# Shaping a minibinder against an archaeal HEPN domain

A phenylalanine ends the target chain, offering its aromatic ring beside a helical surface of mixed nonpolar and charged residues. The target is a HEPN domain-containing protein from the DPANN group, and the binder is a helical minibinder of 73 residues. All structures and binding effects here are model predictions, so experiments might show something different.

Target sequence: MNFEFSLNNGKVKKVPPNKIRASSLFVSSVHAIETAKKIQLDIKTSKTILRELYEGLREYCEAIGYLKGYKFLDHESIGFFLRDVLEEHSIYKKFDRYRKLRNGINYYGNDIAIETVEEAINDIPELVDRLERIKSNF

Starting binder: NENLEIFEINVGGLRGLVPLTPEQRRRLAEIRAELERGRTAEARRLVREFYRDFARDNSVLRLMINIIDIFIQ

The predicted pose of the binder on its target:
């Protein structure tokens, strides 16, 4: 499975580049991550924090997609974009892990260890910062 | 004007997260003014200066100013 397969099978659509849609997603990503950082982590908030962190990471990746003229119809294909188009294999591995954790929480009722959420609180903002540097000329 | 619209989205979207200092507000207003005038090169210079002066140590400001920069290019 790769990005070309997702594109050929309608999981990704080629669209006109869209700076306005991308801008809205970048801002929403920052909001999600900063909101997650303000929530005190405990057993009641752990799933909420992970969901919000993942949402921020996903939105940031989708924003980069819109700048490059791609619309993602599933989240797995965002991973293939990171790996195959951006050639960011380490970011891909972490994105794919957090995608699977979030799916477990949302669709299978899985619990999540507080230690895992602590890791994500440190990890996901750093991933977004790395993606920012990749797209930035500073 | 797409650049101005994007500037307003980025600044407005972050307003509730981090209060801006009076100097930061003046600098963003100056960037906005150069975008209104169509002076893209001047706006980019001001963005780089904002990054240098405020954004290195503030992740929210850094994300905001990097987003603004992508639409000035």

At the start, binder helix 1 runs along target Ile20, Ser23, Val27, Val30, His31 and Glu34. Helix 3 touches the target's terminal Phe138, while helix 4 reaches both target Phe26 and the acidic pair Asp129 and Glu132. Every mutation is in the binder, and each variant is built on the current lead, the best design so far.

## 1. Arg62→Asn and Asp69→Val

In helix 4, Arg62 forms salt bridges with target Asp129 and Glu132, and Asp69 rests against target Phe138. The variant is a far poorer predicted binder and has no reliable pose. Lost charge pairing may contribute, but the two mutations cannot be judged separately.

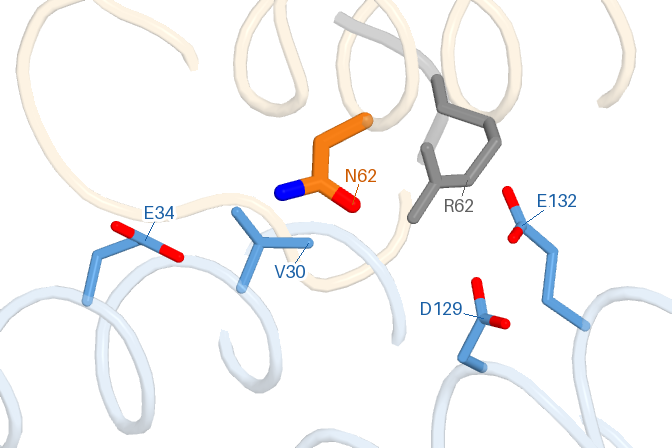
Arg62→Asn is overlaid on the earlier pose, with the old side chain gray, the new one orange, and target Val30, Glu34, Asp129 and Glu132 blue. In every panel, a dashed line is a polar contact in that particular model; the text follows the consensus of the predictions, so the two can differ.

## 2. Leu17→Asp

Leu17 in helix 1 lies against target Val30, His31 and Glu34. Aspartate comes out behind in the prediction, with its placement uncertain. It probably gives up nonpolar contact while bringing a negative charge toward target Glu34.

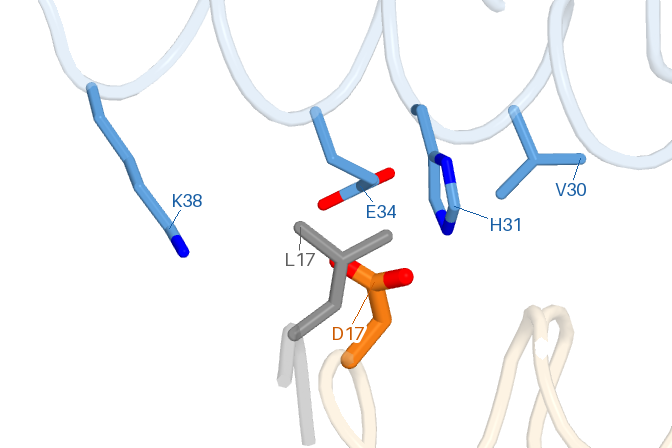
Leu17→Asp is shown with target Val30, His31, Glu34 and Lys38.

## 3. Ile9→Trp and Asp69→Ala

Ile9 in helix 1 grazes target Ser23, Ser24 and Val27, while Asp69 meets target Phe138. The pair is predicted to impair binding. No dependable pose emerges, so crowding by the bulky tryptophan is only one possible cause.

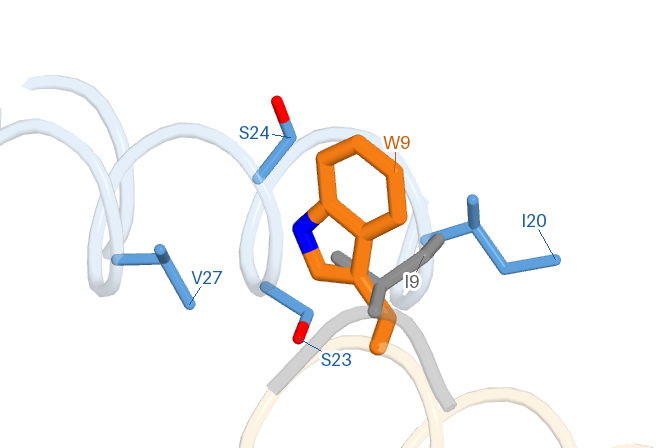
Ile9→Trp appears beside target Ile20, Ser23, Ser24 and Val27.

## 4. Ile67→Asp

Ile67 in helix 4 sits against target Ser23 and Phe26. The aspartate variant is a poorer predicted binder and cannot be placed with confidence. Burying a carboxylate beside an aromatic ring would probably cost favorable interactions with water.

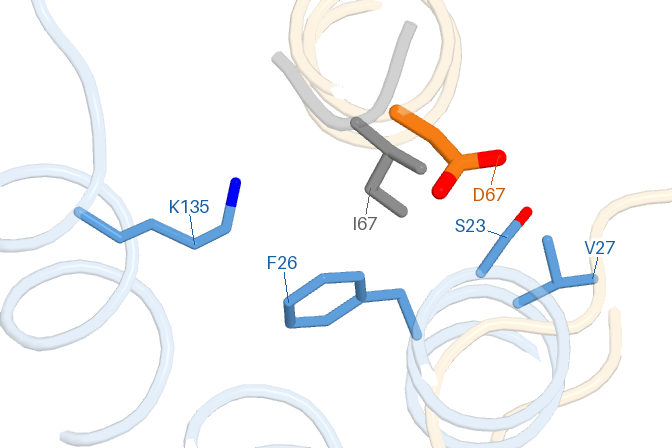
Ile67→Asp is laid onto the earlier pose near target Ser23, Phe26 and Val27.

## 5. Leu17→Phe and Ile70→Val

Leu17 contacts target Val30, His31 and Glu34, and Ile70 in helix 4 touches target Leu67. This variant comes out far behind in the prediction, without a trustworthy pose. Both replacements are nonpolar, which suggests a problem of shape at one or both sites.

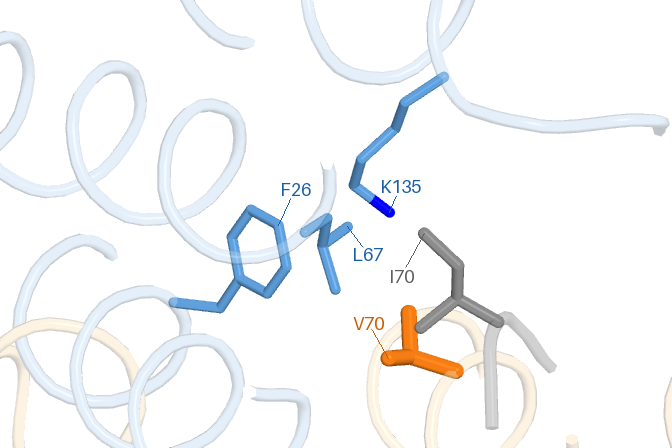
Ile70→Val is overlaid on the earlier pose with target Phe26, Leu67 and Lys135.

## 6. Ile9→Gln, Arg48→Leu, Val60→Lys and Asn66→Lys

Ile9 only brushes the target, and Arg48 in helix 3 touches target Phe138. In helix 4, Val60 meets target Val30 and Glu34, while Asn66 hydrogen-bonds to target Glu132 and Ser136. Together the mutations are predicted to impair binding. The pose is unresolved, and no single change can be blamed.

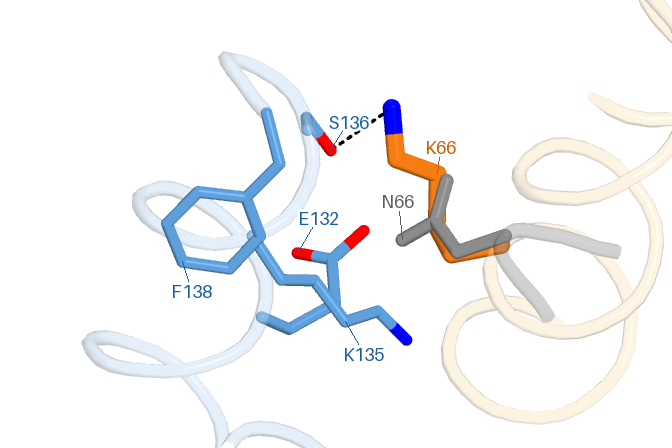
Asn66→Lys is shown among target Glu132, Lys135, Ser136 and Phe138.

## 7. Asn66→Arg

Besides making its hydrogen bonds, Asn66 leans on target Glu132 and Phe138. The arginine variant is a better predicted binder and becomes the current lead. Arg66 keeps that packing, forms a salt bridge with target Glu132 and hydrogen-bonds to its backbone. Binder Leu14 and Leu63 gain contact with target Val27 and Phe26 respectively, while binder Val47, Tyr51 and Asp69 leave target Phe138. The longer side chain may seat the helices better, and its charge need not be the reason.

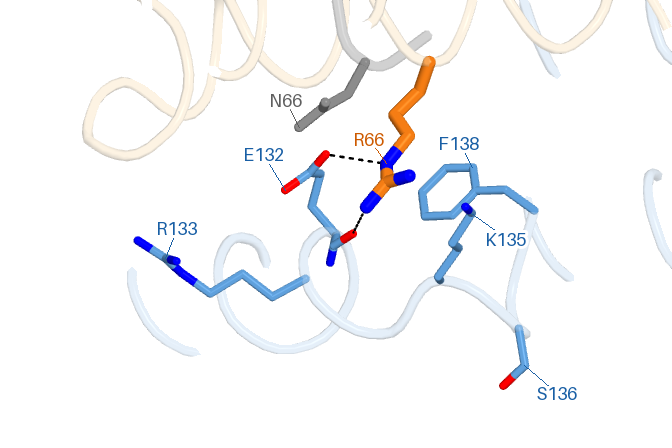
Asn66→Arg appears with target Glu132, Arg133, Ser136 and Phe138.

## 8. Arg62→Asn and Leu63→Val

Arg62 pairs with target Asp129 and Glu132, close to the like charge of target Arg133. Its neighbor Leu63 covers target Phe26 and Val30. The prediction puts this variant far behind, with no reliable pose. Arg62→Asn is shared with variant 1 and so falls under suspicion, but the shorter reach of valine could also matter.

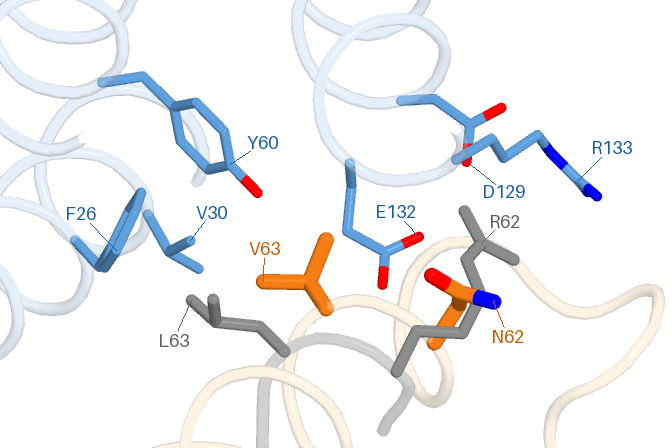
Arg62→Asn and Leu63→Val are laid onto the earlier pose near target Phe26, Val30, Asp129 and Glu132.

## 9. Leu14→Phe

Leu14 in helix 1 nestles against target Val27 and Val30. Phenylalanine makes a poorer predicted binder. The ring finds no stable contact, binder Gly13 loses its backbone hydrogen bond to target His31, and binder Leu17 leaves target Glu34. The extra bulk seems to displace helix 1.

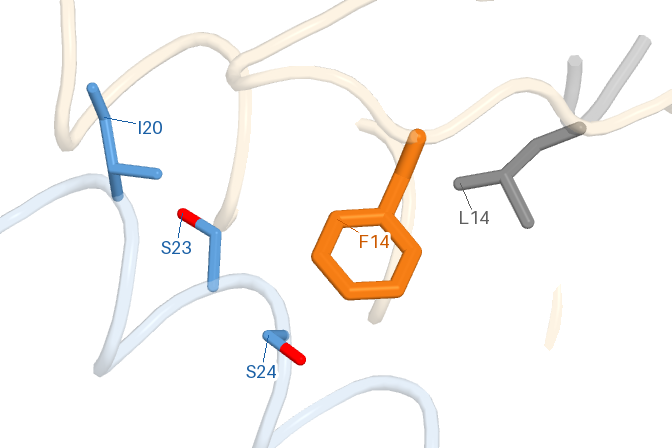
Leu14→Phe is shown near target Ile20, Ser23 and Ser24, with the old binder laid onto the new pose.

## 10. Gly13→Leu

Gly13 in helix 1 hydrogen-bonds through its backbone to target His31. Leucine is predicted to impair binding severely and leaves the pose uncertain. Glycine probably permits a close approach that a side chain obstructs.

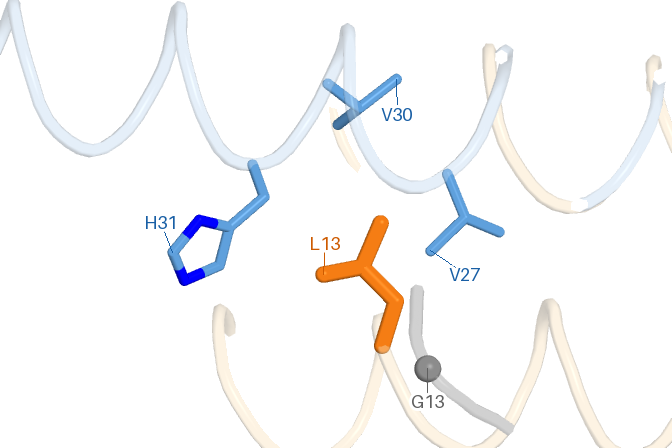
Gly13→Leu appears beside target Val27, Val30 and His31.

## 11. Leu63→Arg

Leu63 makes nonpolar contact with target Phe26 and Val30. Arginine comes out far ahead in the prediction and joins Arg66 in the current lead. Arg63 still touches target Val30 and adds salt bridges to target Asp129 and Glu132. Binder Ile9 and Ile67 gain contact with target Ile20 and Phe138 respectively, although Arg66 loses its salt bridge and its contact with that ring. Arginine likely suits this boundary because its hydrocarbon stem covers nonpolar surface while its tip reaches the acids.

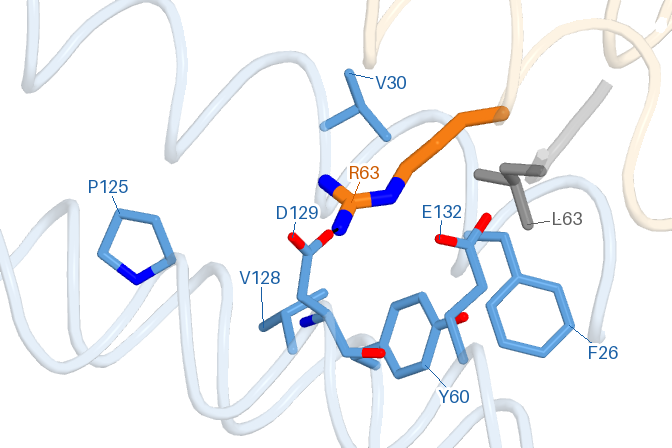
Leu63→Arg is shown with target Phe26, Val30, Asp129 and Glu132.

## 12. Leu17→Val

Leu17 still spans target Val30, His31 and Glu34. With valine, the design is a much poorer predicted binder and lacks a dependable pose. Valine is shorter and less favorable in helices, and either property could explain the loss.

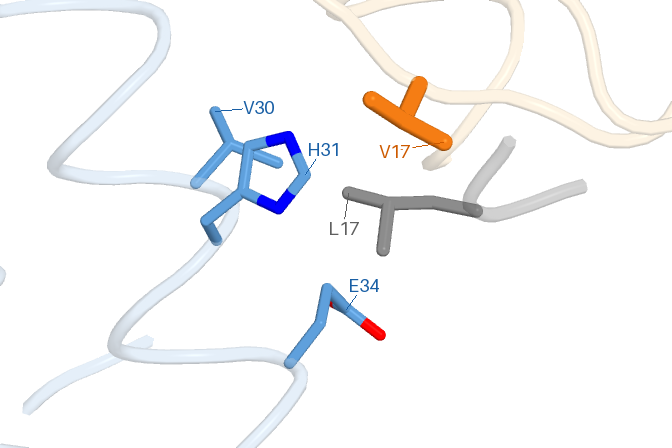
Leu17→Val is overlaid on the earlier pose beside target Val30, His31 and Glu34.

## 13. Ile70→Ser and Phe71→Leu

Near the end of helix 4, Ile70 now touches target Phe138, and Phe71 lies on target Lys19 and Leu67. The pair is predicted to improve binding, and both mutations are carried forward. Ser70 meets target Lys135. Leu71 fits against target Ser23, Phe26 and Leu67, and its backbone hydrogen-bonds to target Lys19. Elsewhere, binder Arg48 and Tyr51 reach target Phe138, Arg63 bonds to the backbone of target Pro125, and Arg62 loses its salt bridges. Smaller side chains may let the helix end settle, though neither mutation can take sole credit.

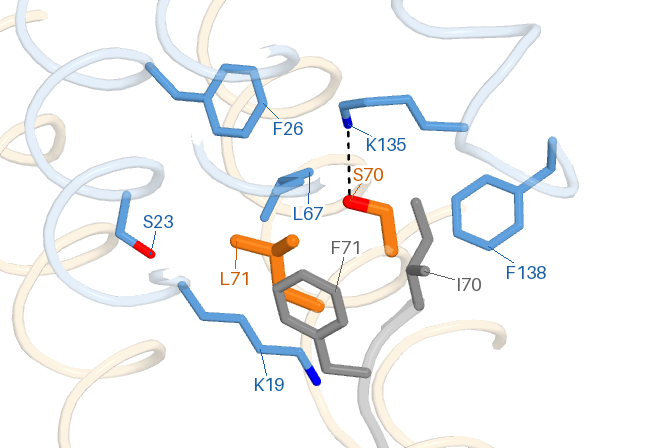
Ile70→Ser and Phe71→Leu appear among target Lys19, Phe26, Leu67, Lys135 and Phe138.

## 14. Arg66→Gln

In the current lead, Arg66 again pairs with target Glu132, touches target Ser136 and Phe138, and bonds to the latter's backbone. Predicted binding is essentially unchanged, so arginine stays. Gln66 rests on target Glu132 and Phe138 without a salt bridge, while binder Arg62 regains one with target Asp129. The charge at position 66 seems dispensable, perhaps because nearby target Arg133 offsets its benefit.

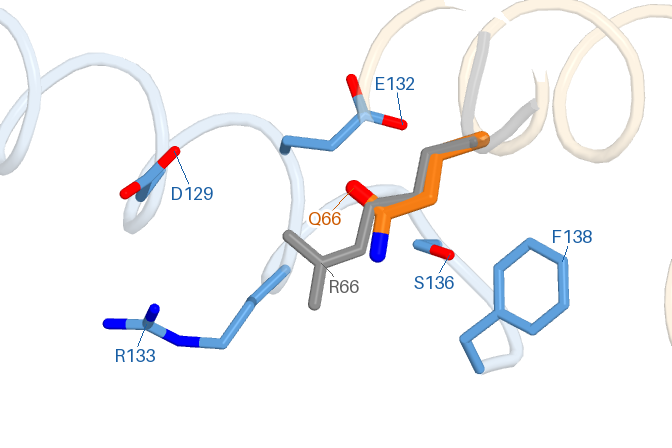
Arg66→Gln is shown with target Asp129, Glu132, Arg133 and Phe138.

## 15. Gly13→Asp and Arg66→Tyr

Gly13 bonds to target His31, and Arg66 lies along target Glu132, Ser136 and Phe138. The variant falls far behind in the prediction. Asp13 keeps the backbone bond and touches target Val27, while Tyr66 contacts target Glu132 and bonds to its backbone. Binder Ile9, Tyr51 and Ser70 lose contacts. Crowding at position 13 would agree with variant 10, but tyrosine may share the blame.

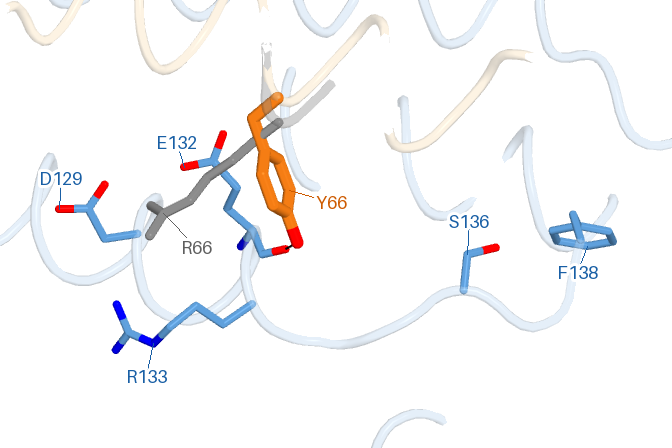
Arg66→Tyr appears beside target Glu132, Arg133, Ser136 and Phe138.

## 16. Glu8→Asp, Asn10→Leu, Gly16→Gln and Arg66→Leu

In helix 1, Glu8 and Gly16 have no lasting target contact, and Asn10 now only skims target Ser23 and Val27. Arg66 holds its salt bridge to target Glu132. The result is a better predicted binder, and all four mutations enter the current lead.

Leu10 settles on target Ser23 and Leu66 on target Glu132, while Asp8 and Gln16 stay unengaged. Salt bridges form from binder Arg62 to target Asp129 and from binder Arg63 to target Glu34, though Gly13 loses its hydrogen bond. The leucines may help through packing and helix stability, but no contribution is isolated.

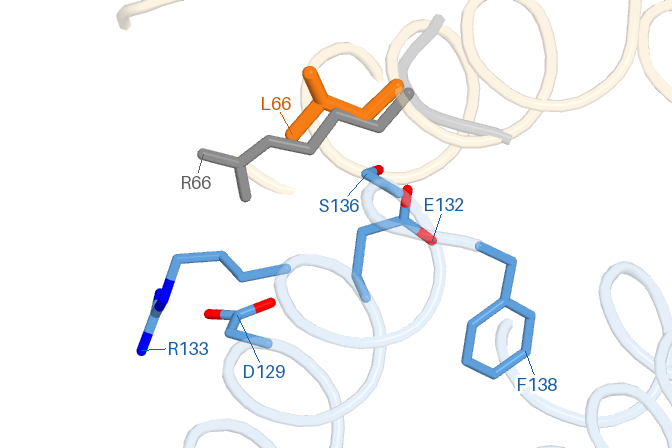
Arg66→Leu is shown among target Asp129, Glu132, Ser136 and Phe138.

## 17. Ile6→Phe, Leu17→Met, Ser59→Lys and Ile67→Gln

In helix 1, Ile6 touches target Lys19, and Leu17 covers target Val30, His31 and Glu34. In helix 4, Ser59 grazes target Lys37, and Ile67 meets target Phe26 and Tyr60. The combination is predicted to impair binding greatly.

Phe6 keeps the old contact, Met17 loses target Glu34, and Lys59 pairs with target Asp129. Gln67 retains its packing and adds hydrogen bonds to target Tyr60, Glu132 and Lys135. These contacts do not explain the loss, although earlier variants suggest that positions 17 and 67 are sensitive.

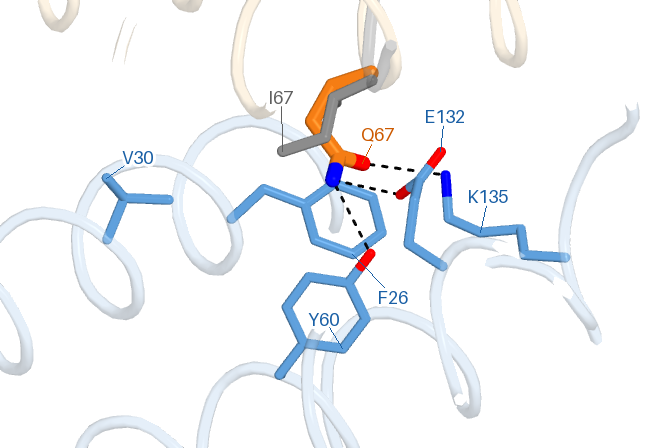
Ile67→Gln appears with target Phe26, Tyr60, Glu132 and Lys135.

## 18. Gly13→Arg

Gly13 now just brushes target Val27. The arginine variant is a far poorer predicted binder. Arg13 lies on target Val27 and hydrogen-bonds to target His31, but binder Leu17 loses target Val30 and Glu34, and binder Ile67 loses target Tyr60. Making room for the side chain apparently disturbs more valuable packing.

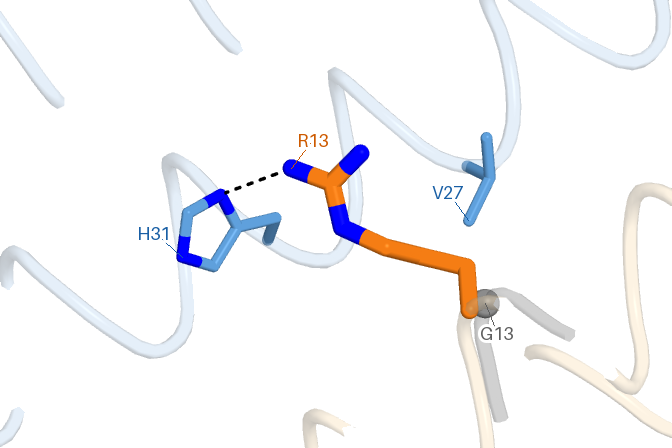
Gly13→Arg is shown beside target Val27 and His31.

## 19. Arg63→Asn and Gln73→Trp

Arg63 forms salt bridges with target Glu34 and Asp129, while Gln73 at the binder's tail scarcely reaches target Lys19. This variant comes out behind in the prediction. Both new residues make only glancing contact. The missing salt bridges are the likelier cause, though an effect of tryptophan cannot be excluded.

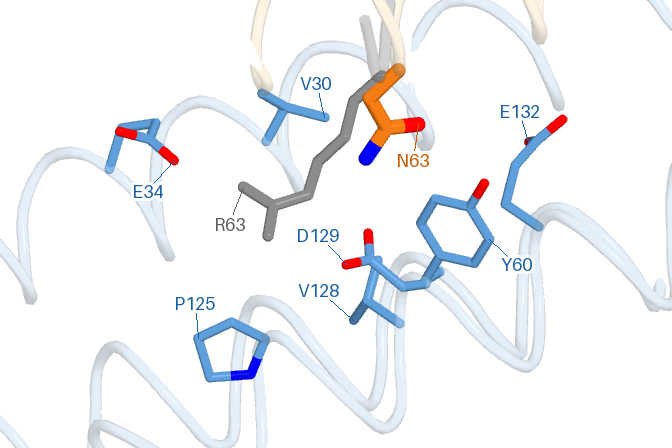
Arg63→Asn appears among target Val30, Glu34, Tyr60, Asp129 and Glu132.

## The best design

Variant 16 is the best overall, a far better predicted binder than the start, with a confidently modelled interface. It carries Glu8→Asp, Asn10→Leu, Gly16→Gln, Leu63→Arg, Asn66→Leu, Ile70→Ser and Phe71→Leu.

Final binder: NENLEIFDILVGGLRQLVPLTPEQRRRLAEIRAELERGRTAEARRLVREFYRDFARDNSVLRRMILIIDSLIQ

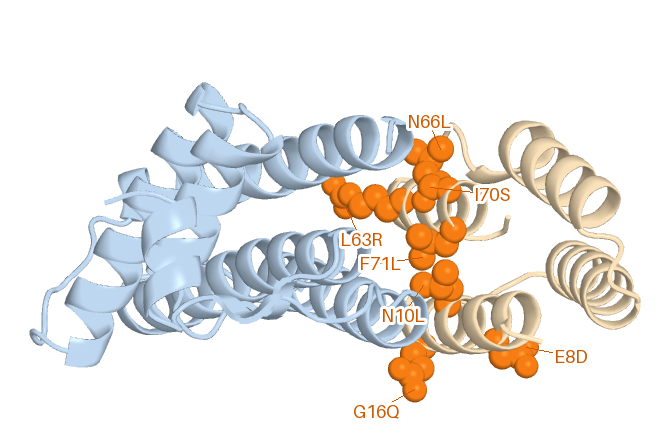
The whole final complex shows the target in pale blue and the binder in pale orange, with side chains that differ from the start as orange spheres.

## What this target wants from a binder

The predictions favor an interface carried by binder helices 1 and 4. The clearest gain comes from arginine at binder position 63, which in the final model reaches target Glu34 and Asp129, with binder Arg62 also pairing with the latter. Nonpolar contacts appear to need a particular shape: leucine at 17 against target Val30, His31 and Glu34, leucine at 14, and isoleucine at 67 against target Phe26 and Tyr60. Glycine at 13 beats every replacement tried.

Binder position 66 accepts arginine, glutamine or leucine along target Glu132. Leucine at 10 against target Ser23, serine at 70 bonding to target Lys135, and leucine at 71 against target Phe26 and Leu67 are favored too, though only as parts of combined changes.

The predictions argue against a side chain at 13, an aromatic ring at 14, a shorter side chain at 17, and acids at 17 or 67. Less certainly, they disfavor shortening the arginines at 62 and 63. They also caution against adding hydrogen bonds at the expense of existing packing.